Sequence determinants of a modelled antibody Fv interface on a helix-turn-helix protein

The target is a helix-turn-helix DNA-binding protein, a member of a family that typically reads DNA through one of its helices. The sequence used here may be a single domain of it.

Target sequence: MSSPTRELIEIQLGATKRKSLTGLVRQGRQAGHGWRKIADAVSRESGIPVSHTTIARWFENEAVTS

The binder is an antibody Fv, a VH domain paired with a VL domain. Residues are numbered sequentially along each chain, not by an antibody scheme.

Starting design, VH and VL: VH: QVQLVQSGAEVKKPGSSVKVSCKASGGTISNSYISWVRQAPGQGLEWMGGILTTFGVANYAQKFQGRVTITADESTSTAYMELSSLRSEDTAVYYCARYEFTDDSDDPNEVSMKQIWGQGTTVTVSS VL: QSALTQPASVSASPGQSITISCTGTSSDGVSIDDVSWYQQHPGKAPKLLIFDVSYRISGVSHRFSGSKSGNTASLTISGLQAEDEADYYCASNDEKEQRVFGTGTKVTVL

Here is the predicted structure of the unmutated complex.
Amino acid sequence: MSSPTRELIEIQLGATKRKSLTGLVRQGRQAGHGWRKIADAVSRESGIPVSHTTIARWFENEAVTS
Amino acid sequence: QVQLVQSGAEVKKPGSSVKVSCKASGGTISNSYISWVRQAPGQGLEWMGGILTTFGVANYAQKFQGRVTITADESTSTAYMELSSLRSEDTAVYYCARYEFTDDSDDPNEVSMKQIWGQGTTVTVSS
Amino acid sequence: QSALTQPASVSASPGQSITISCTGTSSDGVSIDDVSWYQQHPGKAPKLLIFDVSYRISGVSHRFSGSKSGNTASLTISGLQAEDEADYYCASNDEKEQRVFGTGTKVTVL
């Protein structure tokens, strides 16, 4: 089941910034950032505010391999 | 500074429709999410939906699904909310709002954004 | 019906601190893990004060702080001033990402 908000974020990122949500999250995790800082980056880049709890929930079951 | 300027007050009969406008002044609505919130007299705030302006992709509160249409026109920097099949309980002040992001802050307890609201549009539905 | 319950009113004298609670119900799927807080003066549009439980919006006074414990989020206003007299709303999203506002609290400065 897809999240409507997640879909809106992906649309905005893909078209305006040439980025993806997964890409931003991977970049932040590889830089050692916590979910707050990742959520802030996603919010700024997409224009859609998202909480750190929401970002963490979206990716809790998605493995980011080394 | 960007301001959101809304259309003027409206008096409507039950069963009709209303279309409220929200124009960005001193800037554009491009690449933003515009949300719509209403407030009935003496009542709290109620979210209606919003729109990604560049793509015209809207999402709606379930309560209003089927009666509300949210659109945007980038060429005039204006968003619209249309509510159909009006009833007396739709009497309210209707607001538009958007987020604006600022430079990062050194304060770890601050988020680098603010929210800009329109002045509100009073819609009265009466027989 | 709102799934976020607030006290109807809270009052205190200038210089005191007050706390406004916002309690969610798990049966409606509304979480307080990402609560926002809004201030609204009479006849004016709401103003966002706090995002994501505890984070101040840019330019908001440090007298405002947010927290949560259990299933209750709280907005604290320290050093209460006359201009703080307003209505205050919490807000969060439910599991279907429907934005839900709390019942609202009128703050009176005595």

The site combines helical surface with the loop from Gly47 to Ser51. VH faces a greasy patch formed by target Leu8, Ile11 and Ile48, and also reaches target Arg44. VL covers target Pro49 to Thr53 and holds the target's N-terminal stretch around Thr5. Arg36, Arg44 and Arg57 give the target's site a strongly basic character. All structures and all changes in predicted binding come from a structure prediction model's own assessment of each interface; none is measured. Each candidate below is built on the best design so far and compared with it.

1. The first candidate carries the VH swap D103W. Asp103, in CDR-H3, only grazes target Arg44. The candidate ranks lower than the starting design, which stays the best design so far. The model does not place Trp103 with confidence, so its contacts cannot be read. A likely reason is the loss of a negative charge near a basic residue.

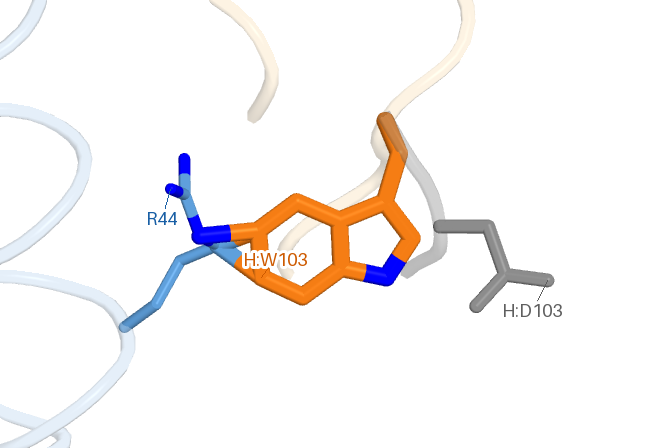
Close-up of VH D103W beside target Arg44, with the old side chain in gray, the new one in orange and the target residue in blue. Here and below, any dashes link polar atoms that lie close in one sampled model; the text goes by what most predictions agree on, which may be fewer bonds.

2. The next candidate carries the VL swap E97W. Glu97, in CDR-L3, hydrogen-bonds through its side chain to target Ser3 and Thr5, including the backbone of Thr5, and packs against Pro4 and Thr5. By the model, the candidate is far less likely to bind, and the swap is dropped. Trp97 has no reliable placement. Its bulky aromatic ring probably cannot replace the hydrogen bonding of a carboxylate.

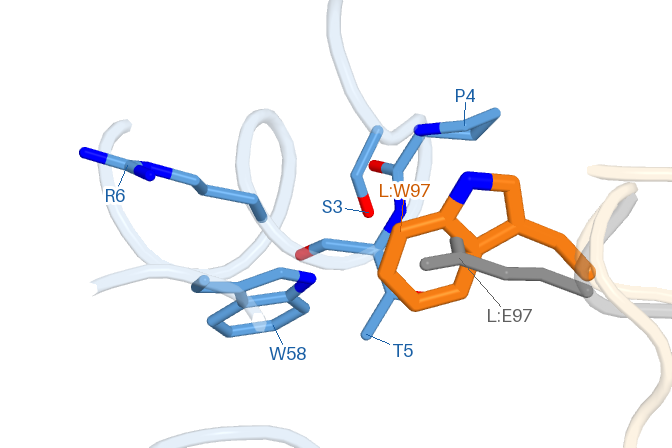
Close-up of VL E97W, laid onto the earlier design's pose, with target Ser3, Pro4, Thr5, Arg6 and Trp58.

3. Here the VH swap is F55V, in CDR-H2, where Phe55 packs on target Ile11 and Ala15. The candidate ranks higher and becomes the best design so far, so Val55 is carried forward. Val55 keeps Ile11 but gives up Ala15, while neighbouring VH Thr54 now packs on target Thr16. The smaller side chain may let the loop settle more closely, though the contacts alone do not settle the matter.

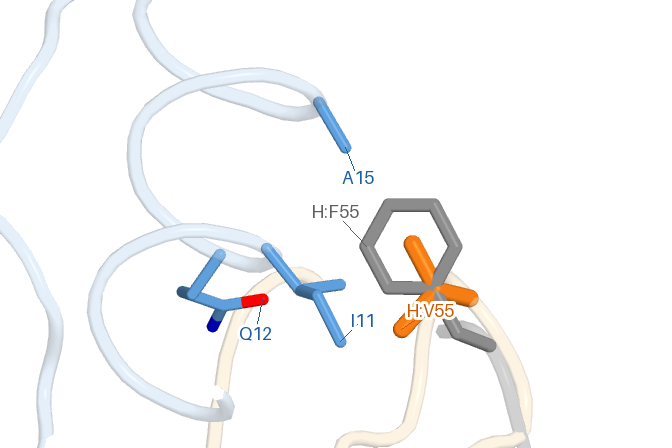
Close-up of VH F55V with target Ile11, Gln12 and Ala15.

4. Three VH swaps come together in N31Q/Y33M/P108W. Asn31 packs on target Thr16 and its backbone hydrogen-bonds to Gln12; Tyr33 packs on Ile48; the backbone of Pro108 hydrogen-bonds to Arg36. This candidate is much less likely to bind, by the model, and is set aside. The pose shifts: Trp108 packs on target Leu24, Gln27, Gly28, His33, Ile38 and Ala41, while VH Thr102 and Asp104 lose Arg44 and VH Met113 loses Pro49. The new greasy contacts probably do not repay the lost salt bridge with Arg44, but no single swap can be blamed.

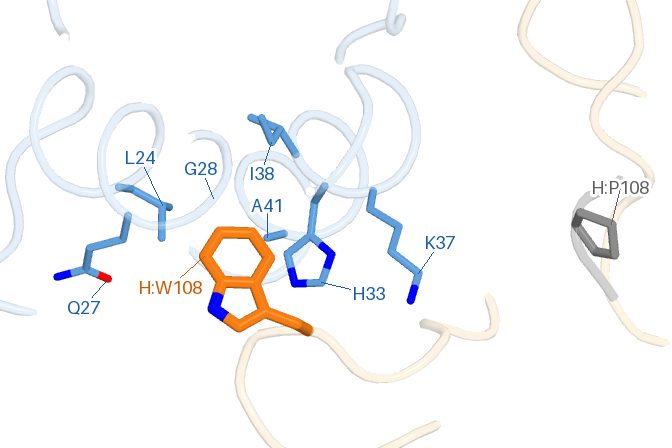
Close-up of VH P108W with target Leu24, Gln27, Gly28, His33, Lys37, Ile38 and Ala41, the old binder laid onto the new pose.

5. This candidate joins VH S32R with VL F51L/D52F. Ser32 just brushes target Gln12. Phe51, a framework residue, packs on Pro49, Val50 and Ser51, and Asp52 packs on Ser51 and hydrogen-bonds to the side chain and backbone of His52. The outcome is level with the best design so far, which is retained. Phe52 takes over the packing on Pro49, Val50 and Ser51, whereas Leu51 hardly reaches Pro49 and Arg32 adds nothing firm. Aromatic packing from the neighbouring position may offset the polar contacts that Asp52 gives up.

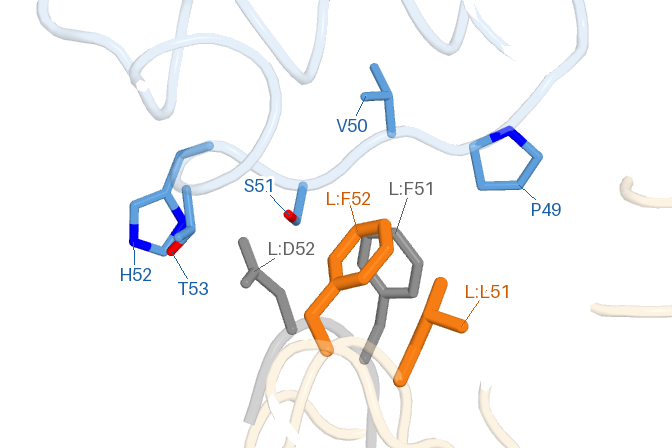
Close-up of VL F51L and D52F with target Pro49, Val50, Ser51, His52 and Thr53.

6. The swaps are VH Y33E/V57I and VL D52L. Tyr33 packs on target Ile48, Val57 lightly touches Leu8, and Asp52 makes the Ser51 and His52 contacts just described. The candidate ranks far lower and is not kept. None of the new residues is placed confidently. A charged Glu facing Ile48 and a Leu unable to hydrogen-bond with His52 are both plausible causes, and the group does not separate them.

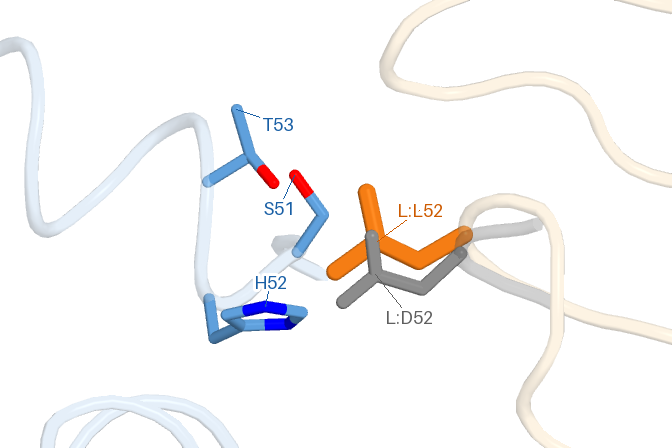
Close-up of VL D52L, laid onto the earlier design's pose, with target Ser51, His52 and Thr53.

7. A single VH swap, L52D, tests the centre of CDR-H2, where Leu52 packs on target Leu8, Gln12 and Ile48. By the model, binding becomes far less likely, and Leu52 stays. The model offers no dependable position for Asp52. The natural inference is that a charged side chain is poorly suited to a pocket lined by Leu8 and Ile48.

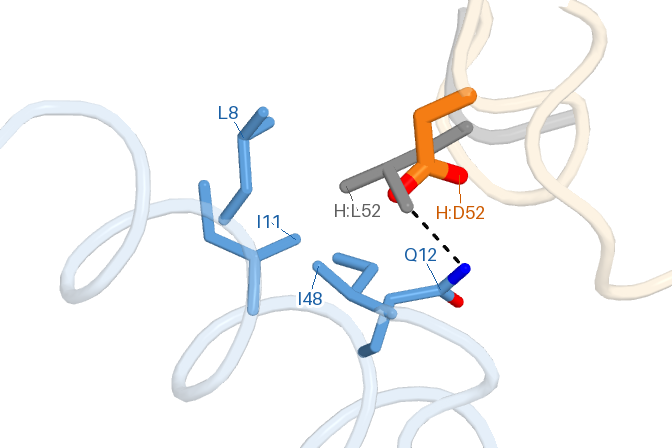
Close-up of VH L52D with target Leu8, Ile11, Gln12 and Ile48.

8. The VH trio N31S/V55I/F101H follows. Asn31 contacts target Gln12 and Thr16, Val55 packs on Ile11, and Phe101, in CDR-H3, packs on Ser43, Arg44 and Gly47. The candidate falls far below the best design so far, which is unchanged. Ser31 and Ile55 keep the contacts of the residues they replace. His101 hydrogen-bonds to the Arg44 backbone and packs on Arg44, but loses Ser43 and Gly47, and the backbone bond from VH Thr102 to Arg44 also disappears. The smaller, more polar ring at 101 is the likeliest weakness, though the swaps were not tested apart.

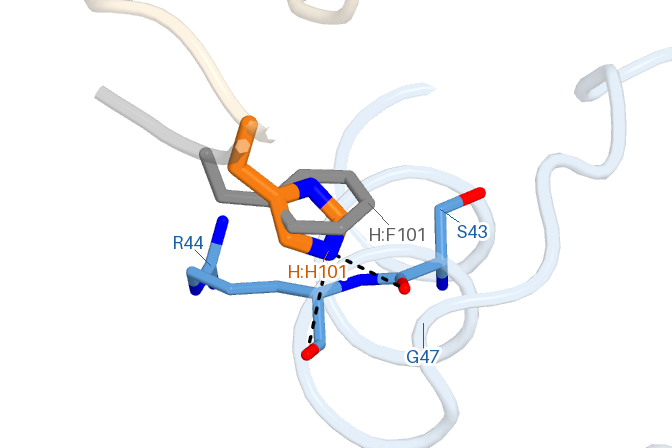
Close-up of VH F101H with target Ser43, Arg44 and Gly47.

9. This candidate combines VH N31Y/L52I with VL F51Q. The original residues touch, in turn, target Gln12 and Thr16; Leu8, Gln12 and Ile48; and Pro49, Val50 and Ser51. It is much less likely to bind, according to the model, and none of its swaps is carried on. The new side chains lack confident positions. Polar Gln51 may be a poor substitute for aromatic packing on Pro49 and Val50, but the cause remains open.

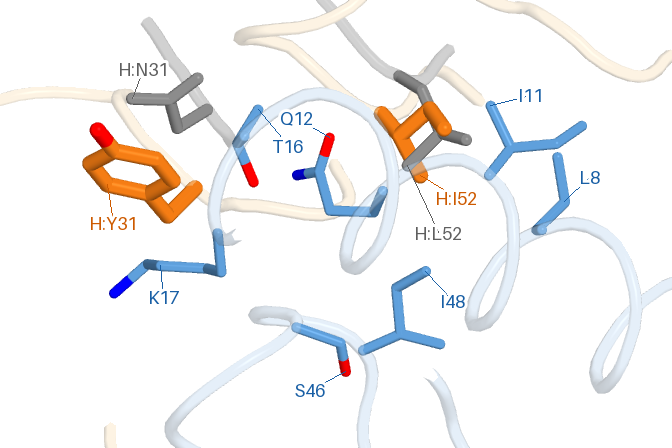
Close-up of VH N31Y and L52I with target Leu8, Ile11, Gln12, Thr16, Lys17, Ser46 and Ile48.

10. Three VL swaps, D33S/D34F/F51L, alter one face of the light chain. Asp33 lightly meets target Thr53, Asp34 lightly meets Ser51 and Thr54, and Phe51 packs on Pro49, Val50 and Ser51. The candidate ranks far lower, leaving the best design so far in place. Phe34 assumes the packing on Pro49, Val50 and Ser51, Leu51 retains only Pro49, and VL Asp52 gains a salt bridge with Arg36. These contacts do not explain so large a drop; the loss of negative charge near a basic site may contribute.

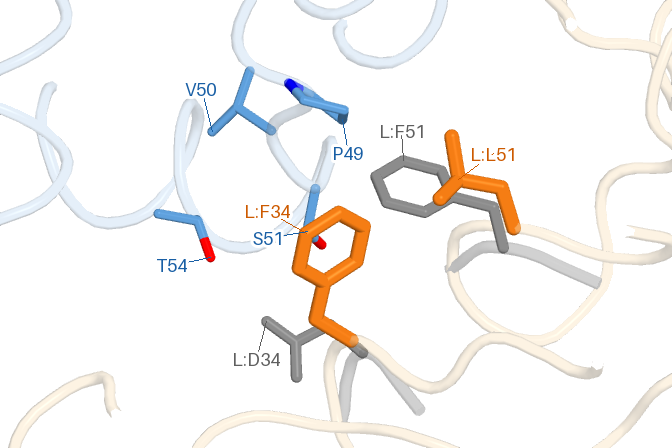
Close-up of VL D34F and F51L with target Pro49, Val50, Ser51 and Thr54.

11. VH N59L is tested alone. Asn59, at the edge of CDR-H2, packs on target Leu8. The candidate ranks lower, and Asn59 is retained. Leu59 still packs on Leu8, while VL Glu97 loses its hydrogen bond to the Thr5 backbone. The greasier side chain gains no new partner, and the distant loss may account for the decline.

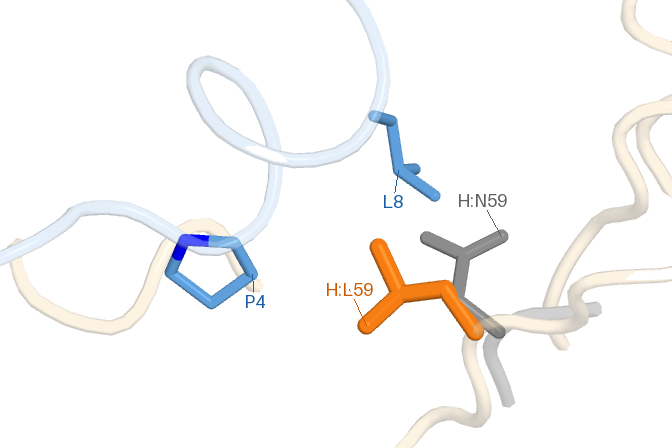
Close-up of VH N59L with target Pro4 and Leu8.

12. The swaps are VH N31G/P108R and VL S31R. Asn31 contacts target Gln12 and Thr16, the Pro108 backbone hydrogen-bonds to Arg36, and VL Ser31 has no steady partner. By the model, this candidate is more likely to bind; it becomes the best design so far, and all three swaps are carried forward. Gly31 keeps the backbone bond to Gln12 but loses Thr16, and Arg108 has no steady contact. VL Arg31 packs on target Arg57 despite the like charge, and VL Asp33 gains a salt bridge with Arg57 and a backbone hydrogen bond to Thr53. That salt bridge plausibly helps, though the gain belongs to the group.

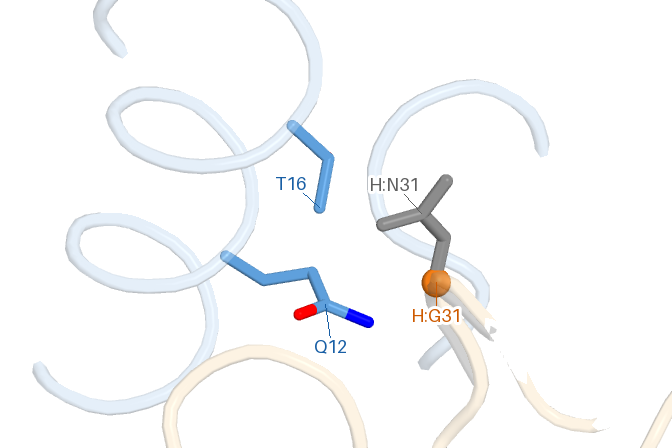
Close-up of VH N31G with target Gln12 and Thr16.

13. VL R31Y isolates the position just changed, where Arg31 packs on target Arg57. The candidate ranks lower, so Arg31 remains. Tyr31 scarcely touches Arg57. The lost packing probably costs more than is gained by removing the like charge.

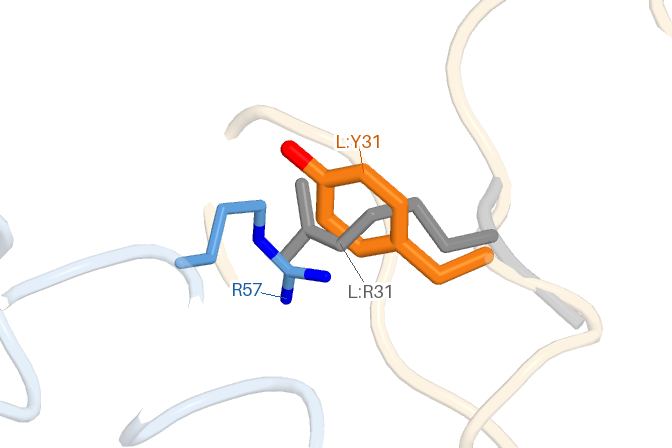
Close-up of VL R31Y with target Arg57.

14. The VH swaps are L52R/Y99L/D107Y. Leu52 packs on target Leu8, Ile11, Gln12 and Ile48, Tyr99 packs on Pro49, and Asp107 has no steady contact. The model considers this candidate less likely to bind, and it is not adopted. The pose differs: Arg52 forms a salt bridge with target Glu45 and engages Leu13, Leu99 packs on Ser43, Gly47 and Pro49, and Tyr107 stays without a steady partner. The new salt bridge apparently does not make up for Leu52's greasy packing, although the other swaps may contribute.

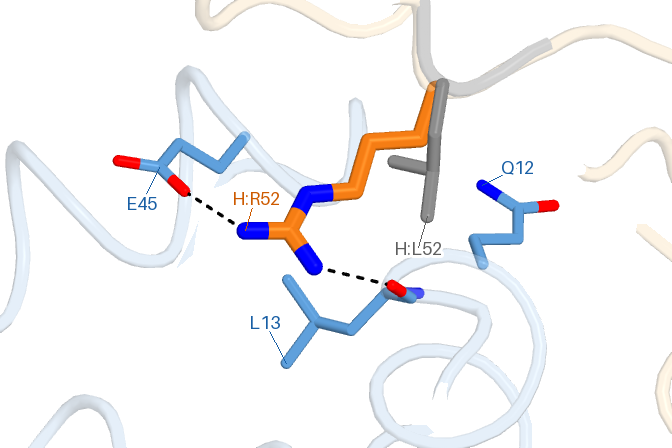
Close-up of VH L52R with target Gln12, Leu13 and Glu45, the old binder laid onto the new pose.

15. VH D103R is paired with VL D33H/D34N. Asp103 now has no steady contact; VL Asp33 bonds to target Thr53 and forms the salt bridge with Arg57; Asp34 hydrogen-bonds to Thr54. The candidate ranks far lower and is rejected. His33 and Asn34 make only faint contacts, Arg103 makes none that lasts, VH Thr102 loses Arg44, and VL Arg31 loses Arg57. Removing acidic side chains that face a basic target is the likely fault, with the shares unresolved.

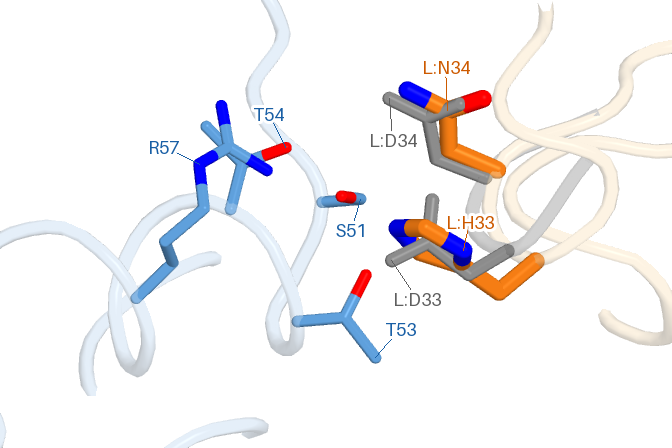
Close-up of VL D33H and D34N with target Ser51, Thr53, Thr54 and Arg57.

16. Three VL swaps, D33Q/D52N/E97F, replace acidic residues that contact target Thr53 and Arg57, Ser51 and His52, and Ser3, Pro4 and Thr5 respectively. Predicted binding becomes far less likely, and the best design so far stands. Gln33 has no steady contact, Asn52 keeps only Ser51, and Phe97 packs on Pro4 and Leu8 without the former hydrogen bonds. VL Tyr55 also moves from Arg36 to His52. Lost charge and hydrogen bonding fit the result, but the swaps cannot be ranked.

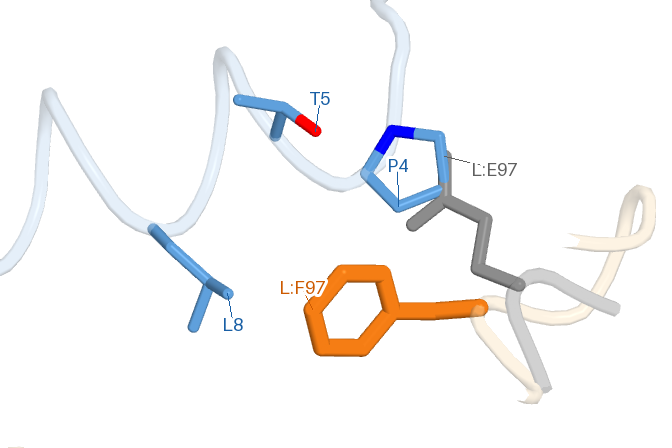
Close-up of VL E97F with target Pro4, Thr5 and Leu8, the old binder laid onto the new pose.

17. This candidate joins VH S112G with VL Y55S/R99L. Ser112 merely grazes target Arg44, Tyr55 packs on Arg36, and Arg99 has no steady contact. It ranks higher and is the new best design so far, with all three swaps carried forward. Ser55 hydrogen-bonds to Arg36, joined by VL Ser54 and the backbone of VL Asp52, while Gly112 and Leu99 bring no evident new contact. A small polar residue may suit Arg36 better than a bulky ring, though the gain is shared.

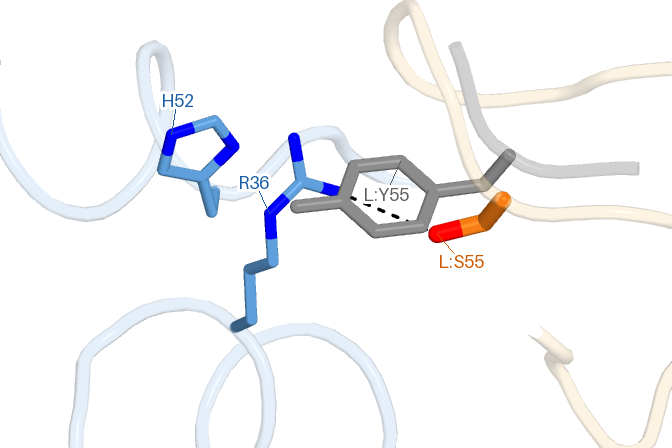
Close-up of VL Y55S with target Arg36 and His52.

18. The swaps are VH F101H/D103Q and VL E97A. Phe101 packs on target Ser43, Arg44 and Gly47, Asp103 skims Arg44, and Glu97 holds Ser3 and Thr5. The candidate is far less likely to bind, by the model, and is discarded. His101 keeps only Arg44, and Gln103 has no steady contact. Ala97 packs on Pro4 and bonds to Thr5 through its backbone, with VL Asp94 and Glu95 also reaching Thr5, yet VH Asn59, Thr102 and Met113 lose their partners. Backbone bonds seem not to replace Glu97's side chain, though the VH swaps may share the cost.

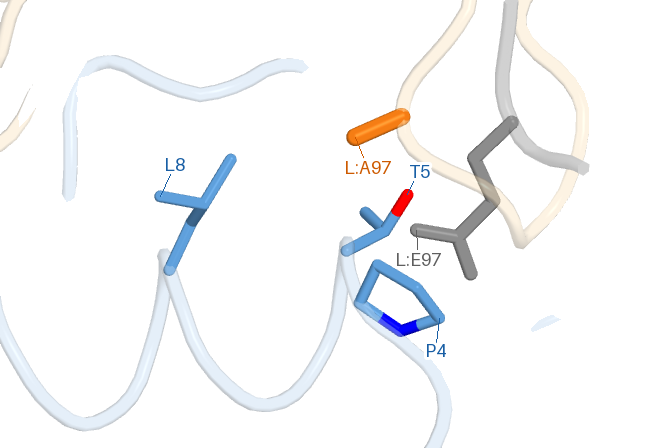
Close-up of VL E97A with target Pro4, Thr5 and Leu8, the old binder laid onto the new pose.

The best design overall is therefore the candidate of paragraph 17. It unites VH N31G/F55V/P108R/S112G with VL S31R/Y55S/R99L, and by the model it is far more likely to bind than the starting design.

Final design, VH and VL: VH: QVQLVQSGAEVKKPGSSVKVSCKASGGTISGSYISWVRQAPGQGLEWMGGILTTVGVANYAQKFQGRVTITADESTSTAYMELSSLRSEDTAVYYCARYEFTDDSDDRNEVGMKQIWGQGTTVTVSS VL: QSALTQPASVSASPGQSITISCTGTSSDGVRIDDVSWYQQHPGKAPKLLIFDVSSRISGVSHRFSGSKSGNTASLTISGLQAEDEADYYCASNDEKEQLVFGTGTKVTVL

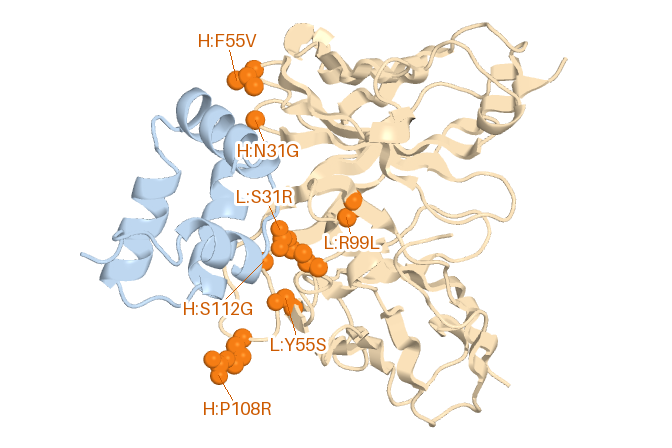
The whole final complex, with the target in pale blue, the binder in pale orange and the side chains that differ from the start as orange spheres.

Taken together, the predictions favor a binder that is greasy at its VH centre and acidic or polar around it. VH Leu52 should stay hydrophobic against target Leu8, Ile11 and Ile48: Asp fails there alone, and Arg and Ile fail in company. Val suits VH 55 better than Phe, and Asn suits VH 59 better than Leu. At VH 31 the backbone bond to Gln12 survives even with Gly, so a large side chain seems unnecessary. VH Phe101 and Asp104 appear worth keeping near Arg44, although the evidence for Phe101 comes only from grouped swaps.

On VL, Glu97 is the clearest requirement, since Trp fails there alone and Phe and Ala fail within groups. Asp33 is favored opposite Arg57, again on grouped evidence, and Arg31 is preferred to Tyr beside it. Asp52 usefully meets His52 and Arg36, but Phe is tolerated there in one combination. An aromatic residue at VL 51 or 52 can cover Pro49 and Val50, and a small polar residue at VL 55 appears to suit Arg36. The predictions advise against charge in the Leu8 and Ile48 patch, against stripping acids from the basic rim, and against bulky aromatics where Glu97 holds Thr5.